# Reshaping a minibinder against P2 phage tail completion protein R

The target, P2 phage tail completion protein R (GpR): MSKLQCLTQFLKANLPERVWKTEFTSEMDEIQFIPAQKEVGLDQYQMLIQKFEAVIAWGRFPYRELDPRYIPLLINAWLAEQDNVLGESNLEQEPPSMTVDVDGETAVVVVTLSLAEPIVMKEDTLGIIPFEGKKWSIVDPQIGFAEHADIYRDVKDDN

The starting binder, a helical design of 92 residues: SLRAIVDASLNAARRARRSGKQGRRNLVKRLKSLLMQHEGVIEAVIEETEEPKKGERLFKELKQTRDYEERLEIAEELLELLDDFVEEEERR

The site lay across the target's strands. Its hydrophobic patch, formed by Val55, Ala57, Val108 and Val110, adjoined the hydroxyl groups of Ser97, Thr99 and Thr112, with acidic residues such as Asp29, Glu30 and Asp101 around them. The binder rested helix 2 on this surface, supported by helices 1 and 4.

All structures and outcomes here were predicted, and none came from measurement. Each mutant was built on the best design so far, the current lead, and compared with it.

## 1. Arg15Pro/Arg18Gln/Arg25Lys

In binder helix 1, Arg15 formed salt bridges with target Asp101 and Asp103, while Arg18 grazed Asp101. Arg25, in helix 2, paired with target Glu94.

This mutant was predicted to bind less tightly than the current lead. It had no reliable placement on the target. Proline may have cost both charge pairing and helix stability, though its effect was not isolated.

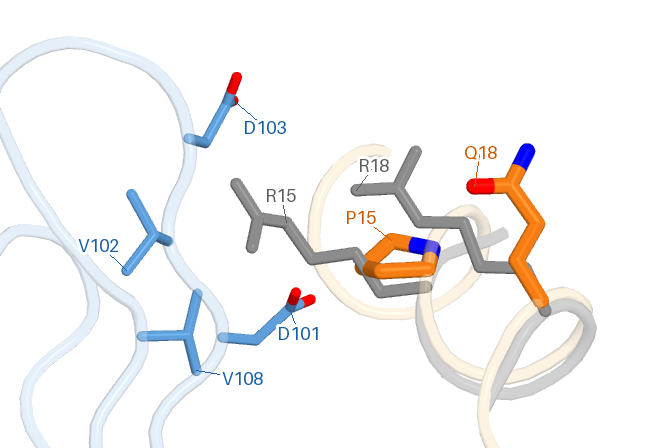
Arg15Pro/Arg18Gln near target Asp101, Asp103 and Val108, with old side chains gray, new ones orange and target residues blue. These views use one predicted model apiece and draw its polar contacts as dashes; the text counts only contacts that most of the models share.

## 2. Ser19Tyr/Gln22His

Binder loop residue Ser19 lightly touched target Asp101, and Gln22 in helix 2 brushed target Ser97 and Thr99.

Checked in silico, the pair looked like a large downgrade. No dependable binding arrangement emerged, so contacts could not explain the loss.

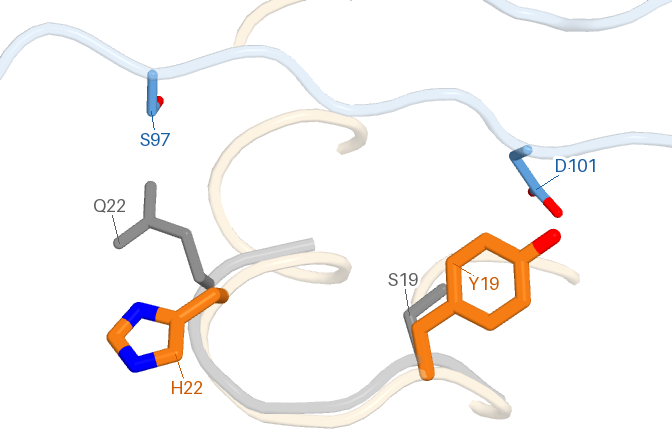
Ser19Tyr/Gln22His overlaid on the earlier pose, beside target Ser97 and Asp101.

## 3. Gly23Val/Lys29His/Arg30Tyr

In binder helix 2, Gly23 scarcely met target Thr99. Binder Lys29 and Arg30 lay on the hydrophobic patch and paired with target Glu53 and Glu23, respectively.

With these swaps, the modelled binder held the target about as firmly, and the lead stood. The pose shifted: binder His29 hydrogen-bonded to target Asp29, and binder Tyr30 to target Glu23 while covering the patch. Binder Arg15 lost its hold on target Val108 and the Asp101 backbone, so gains and losses may have cancelled.

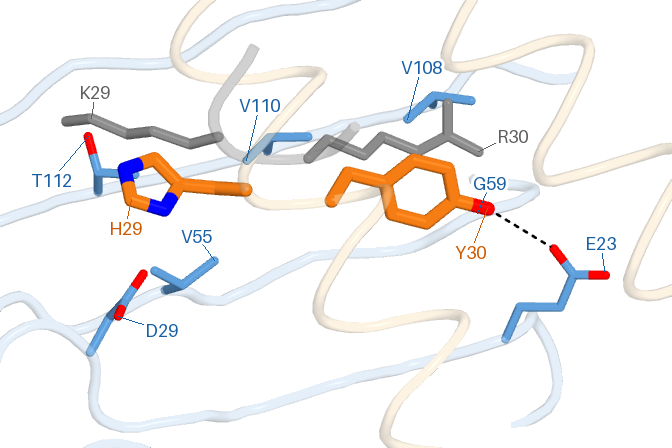
Lys29His/Arg30Tyr with target Glu23, Asp29, Val55, Val108 and Val110.

## 4. Arg30Met/Lys32Arg

Besides pairing with target Glu23, binder Arg30 rested on target Ala57, Val108 and Val110. Lys32, also in helix 2, paired with target Asp29.

Adding these swaps was expected to leave binding about the same, and neither was kept. Binder Met30 retained the hydrophobic contacts, and Arg32 preserved its position's salt bridge. Packing probably mattered more than charge at position 30, although new hydrogen bonds to target Thr25 could have compensated.

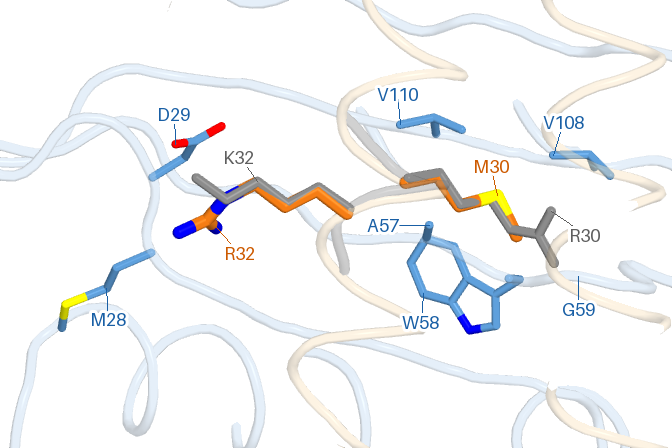
Arg30Met/Lys32Arg with target Asp29, Ala57, Val108 and Val110.

## 5. Asn26Leu/Arg66Tyr

Asn26, in binder helix 2, hydrogen-bonded to target Ser97, Thr99 and Thr112. Binder loop residue Arg66 paired with target Glu30.

Predicted binding was far weaker than the current lead's, with no trustworthy pose. Leucine's side chain cannot hydrogen-bond and may have left the target's hydroxyls without a partner, but the loop swap could also have contributed.

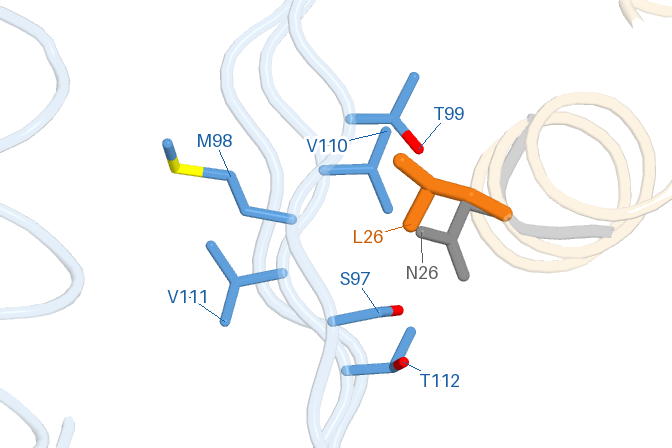
Asn26Leu overlaid on the earlier pose, among target Ser97, Thr99, Val110 and Thr112.

## 6. Arg15Asn/Ser33Lys

Binder Arg15 engaged target Asp101, Asp103 and Val108, while Ser33 in helix 2 sat against target Glu27.

In computation, this looked like a severe downgrade, and the binder's position became uncertain. Asparagine lacks arginine's reach and charge, and lysine might have crowded a space suited to serine. Either could have been responsible.

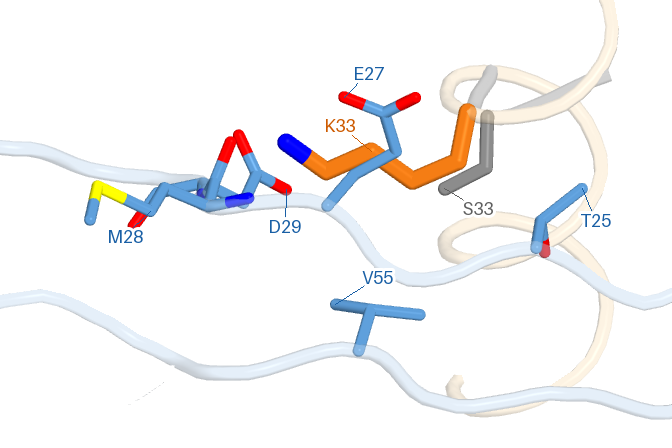
Ser33Lys overlaid on the earlier pose, near target Thr25, Glu27 and Asp29.

## 7. Asn26His/Arg30Leu

Binder Asn26 bonded to the target's hydroxyl cluster, and binder Arg30 spanned the hydrophobic patch and target Glu23.

With both swaps, the binder was predicted to hold the target less firmly. Its contacts could not be assigned reliably. Histidine's ring perhaps fitted the cluster poorly, though leucine's share remained unknown.

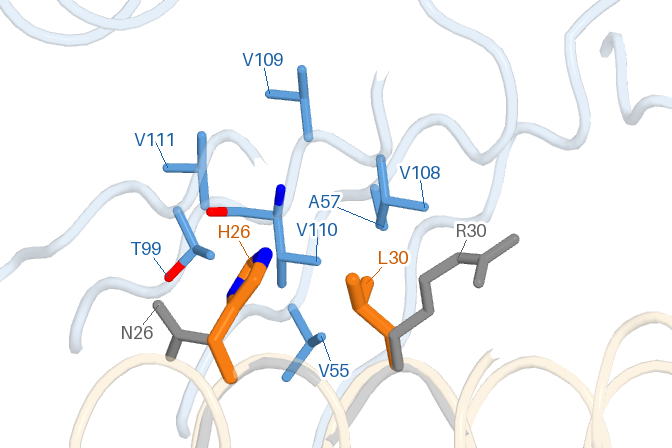
Asn26His/Arg30Leu overlaid on the earlier pose, with target Ala57, Thr99, Val108 and Val110.

## 8. Gln22Leu/Asn26Leu

Binder Gln22 skimmed target Ser97 and Thr99, part of the cluster to which binder Asn26 hydrogen-bonded.

Adding the leucines was expected to make binding much weaker. No convincing complex resulted. Another loss involving Leu26 suggested a need for polarity there, although that swap was never tested alone.

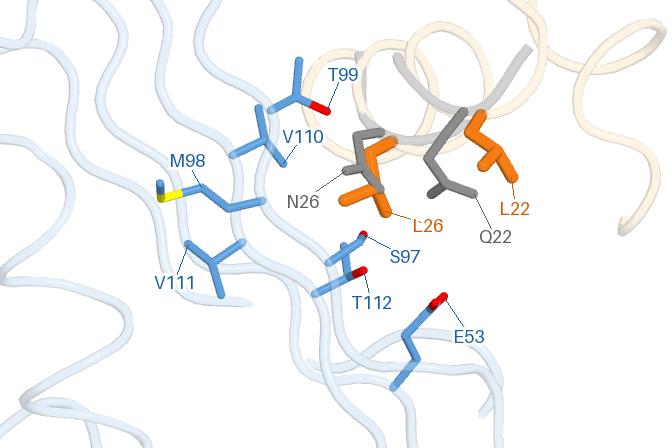
Gln22Leu/Asn26Leu overlaid on the earlier pose, near target Ser97, Thr99 and Thr112.

## 9. Leu27Phe/Tyr68Gln/Arg71Pro

Leu27, in binder helix 2, leaned on target Val108. In helix 4, Tyr68 just reached target Glu30, and Arg71 paired with target Asp29.

This mutant was computed to bind far less tightly than the current lead and could not be placed with confidence. Proline may have disturbed helix 4 while removing a salt bridge, or phenylalanine may have been too bulky.

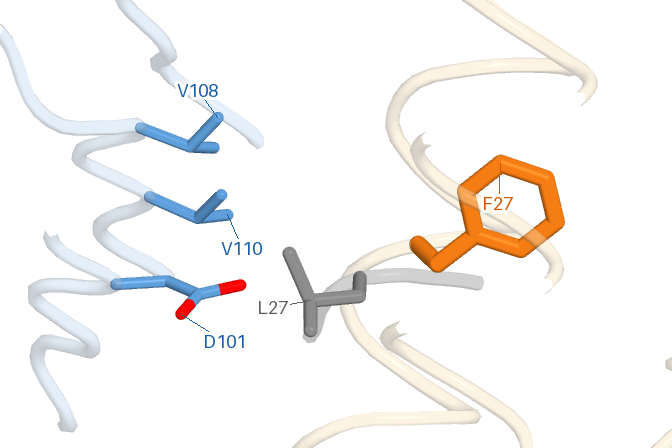
Leu27Phe overlaid on the earlier pose, beside target Asp101, Val108 and Val110.

## 10. Ser19Arg

Binder loop residue Ser19 made only glancing contact with target Asp101.

Checked in silico, the swap looked like an upgrade, and the mutant became the current lead. Binder Arg19 formed a salt bridge with target Asp101. Elsewhere, binder Lys32 settled against target Asp29, and binder Leu27 left target Val108. A long, positive side chain probably helped by reaching an acid that serine could hardly engage.

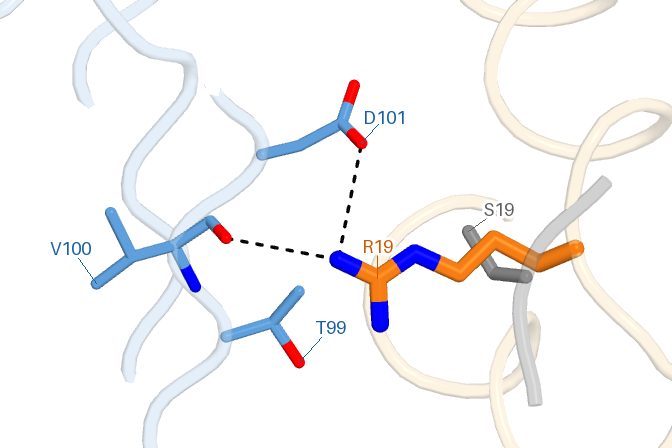
Ser19Arg beside target Thr99, Val100 and Asp101.

## 11. Asn26Asp/Arg30Tyr

In the current lead, Asn26 hydrogen-bonded to target Ser97 and Thr99. Binder Arg30 still covered the hydrophobic patch and paired with target Glu23.

With these swaps, the modelled binder held the target more firmly, and both were carried forward. Binder Asp26 bonded to target Thr112 as well as Ser97 and Thr99. Binder Tyr30 lay on target Ala57, Val108 and Val110, and binder Tyr68 gained a hydrogen bond to target Glu30. Fuller hydrogen bonding or the ring's broad surface could have explained the gain.

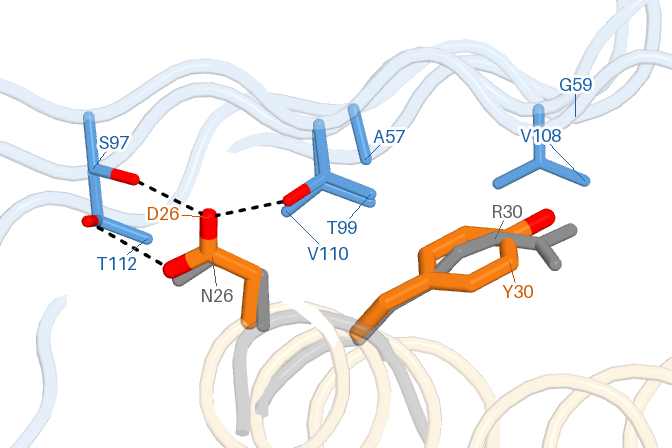
Asn26Asp/Arg30Tyr with target Ala57, Ser97, Thr99, Val108, Val110 and Thr112.

## 12. Met36Val/Arg66Ser

Met36, in binder helix 2, had no lasting contact with the target, and binder Arg66 now only grazed target Glu30.

Adding this pair was expected to weaken binding, so the lead stood. Binder Val36 met target Glu27, while Ser66 stayed at the fringe of the interface. These contacts did not explain the loss, though valine's poor fit to helices may have mattered.

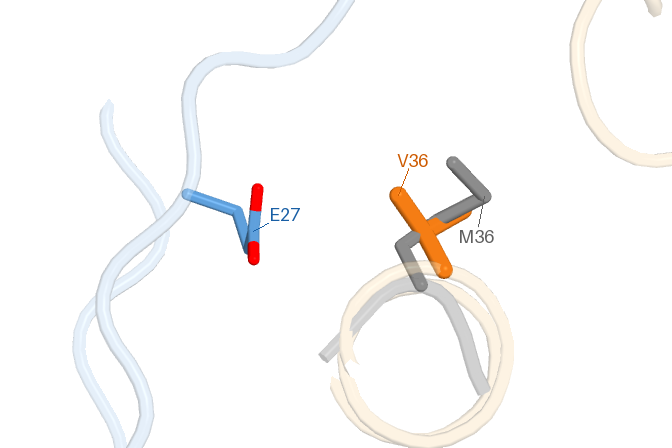
Met36Val beside target Glu27.

## 13. Leu27Lys/Arg66Pro

Binder Leu27 now rested on target Thr99, while binder Arg66 brushed target Glu30.

The mutant's predicted affinity fell far below the current lead's, and no reliable pose emerged. Lysine may have put a charge in a partly buried spot, or proline may have distorted the loop.

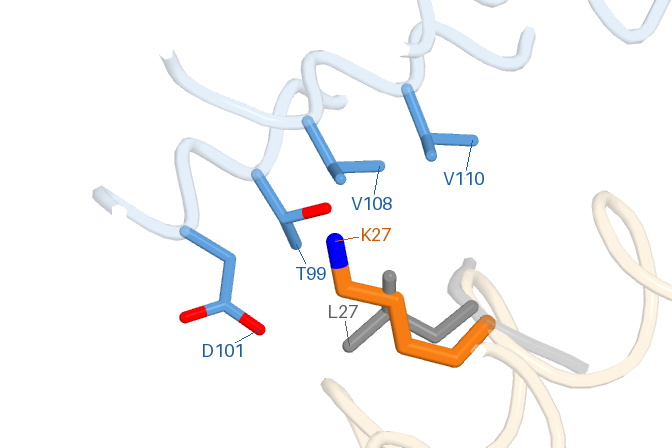
Leu27Lys near target Thr99, Asp101, Val108 and Val110.

## 14. Arg25Lys/Arg66Ser/Tyr68Lys

Binder Arg25 paired with target Glu94. Target Glu30 received a hydrogen bond from binder Tyr68 and a light touch from binder Arg66.

In computation, the combination looked like an upgrade, and it became the current lead. Binder Lys68 formed a salt bridge with target Glu30, whereas binder Lys25 had no stable partner and Ser66 remained marginal. The new charge pair was the likeliest benefit, though this mutant could not separate the swaps.

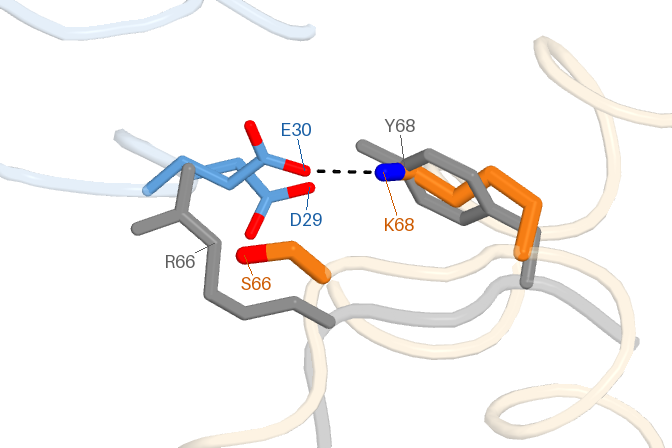
Arg66Ser/Tyr68Lys near target Asp29 and Glu30.

## 15. Lys68His

Lys68, in binder helix 4, held the salt bridge to target Glu30.

With histidine there, the binder was predicted to grip the target less firmly, so lysine stayed. Binder His68 made no persistent contact, although binder Lys25 picked up target Glu94. Shorter and mostly neutral, histidine probably lacked the reach and charge that made lysine useful.

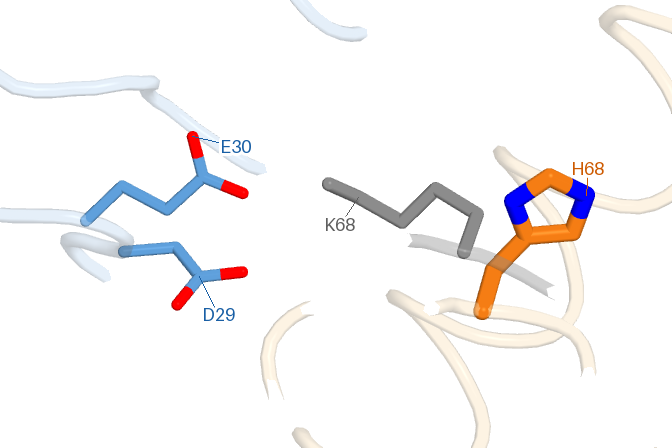
Lys68His near target Asp29 and Glu30.

## 16. Asp26Asn

Binder Asp26 hydrogen-bonded to target Ser97, Thr99 and Thr112.

Restoring asparagine was expected to make essentially no difference to binding, and the lead kept aspartate. Binder Asn26 bonded to the same partners, suggesting that size and hydrogen bonding mattered more than charge. This also hinted that Tyr30 drove the gain in mutant 11, though the background had since changed.

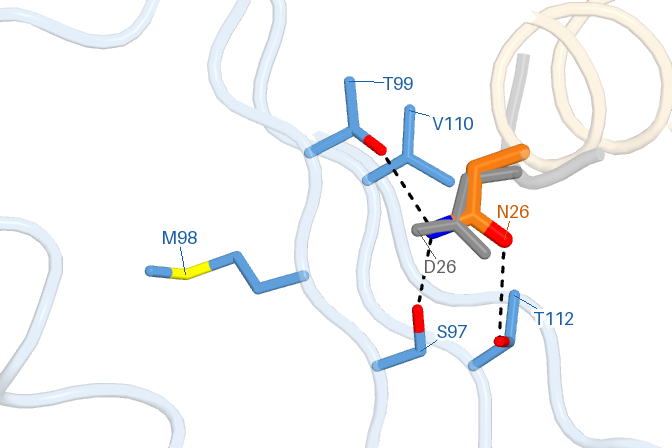
Asp26Asn among target Ser97, Thr99, Val110 and Thr112.

## 17. Asp26Asn/Tyr30Phe/Lys68Tyr

In the binder, Asp26 engaged the hydroxyl cluster, Tyr30 covered the hydrophobic patch, and Lys68 paired with target Glu30.

This mutant was predicted to bind far less tightly than the current lead. Binder Phe30 still covered the patch, but binder Asn26 missed target Thr112, and binder Tyr68 had no steady partner. Losing the salt bridge probably contributed, as in mutant 15. The contacts did not clearly account for the size of the drop, and the removal of Tyr30's hydroxyl was never tested alone.

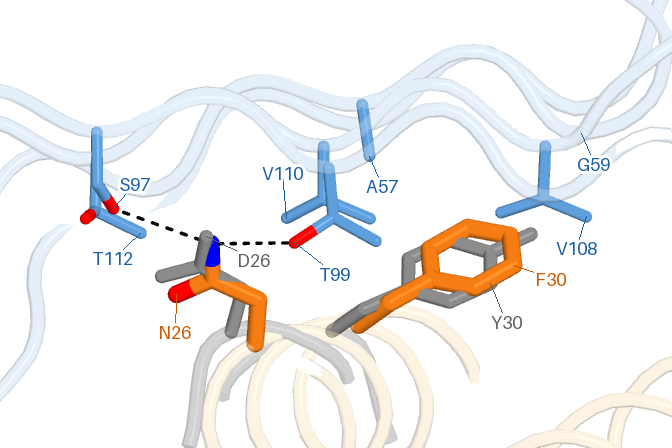
Asp26Asn/Tyr30Phe with target Ala57, Gly59, Ser97, Thr99, Val110 and Thr112.

## The final design

Mutant 14 was the best overall, with far better predicted binding than the start. It carried Ser19Arg/Arg25Lys/Asn26Asp/Arg30Tyr/Arg66Ser/Tyr68Lys, and its interface was modelled with confidence.

Its sequence: SLRAIVDASLNAARRARRRGKQGRKDLVKYLKSLLMQHEGVIEAVIEETEEPKKGERLFKELKQTSDKEERLEIAEELLELLDDFVEEEERR

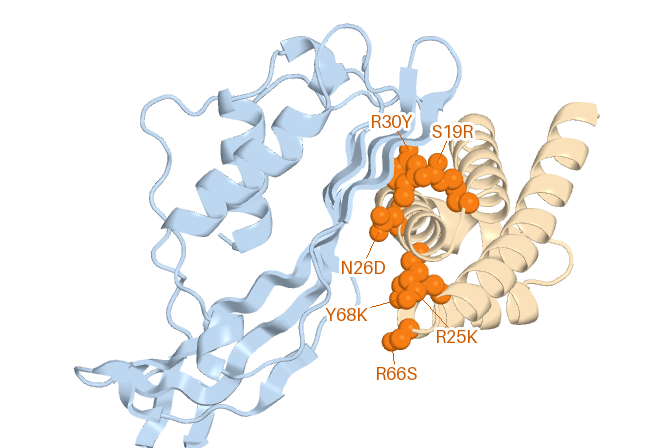
The final complex, with the target pale blue, the binder pale orange and side chains that differ from the start as orange spheres.

## What this target wants from a binder

Along binder helix 2, the predictions favored a small hydrogen-bonding residue, aspartate or asparagine, at position 26, facing target Ser97, Thr99 and Thr112. At position 30 they favored a side chain able to cover target Ala57, Val108 and Val110. The best design used tyrosine, though arginine and methionine also reached this patch.

Around that core, they favored long, positive side chains within reach of the target's acids: binder Arg15 and Arg19 at target Asp101, binder Lys29 at target Glu94, and binder Lys32, Lys68 and Arg71 around target Asp29 and Glu30. Single swaps supported Arg19 and Lys68 most directly, while the final design managed without salt bridges from positions 25 and 66.

The predictions disfavored mutants that replaced binder Arg15 or Leu27, put leucine or histidine at position 22 or 26, or introduced proline, although all these warnings came from combined swaps. Histidine at position 68 was disfavored on its own. Extra positive charge was no guarantee either, since mutants with lysine at position 27 or 33 fared much worse. Charge appeared to help where it met an acidic partner and left the core undisturbed.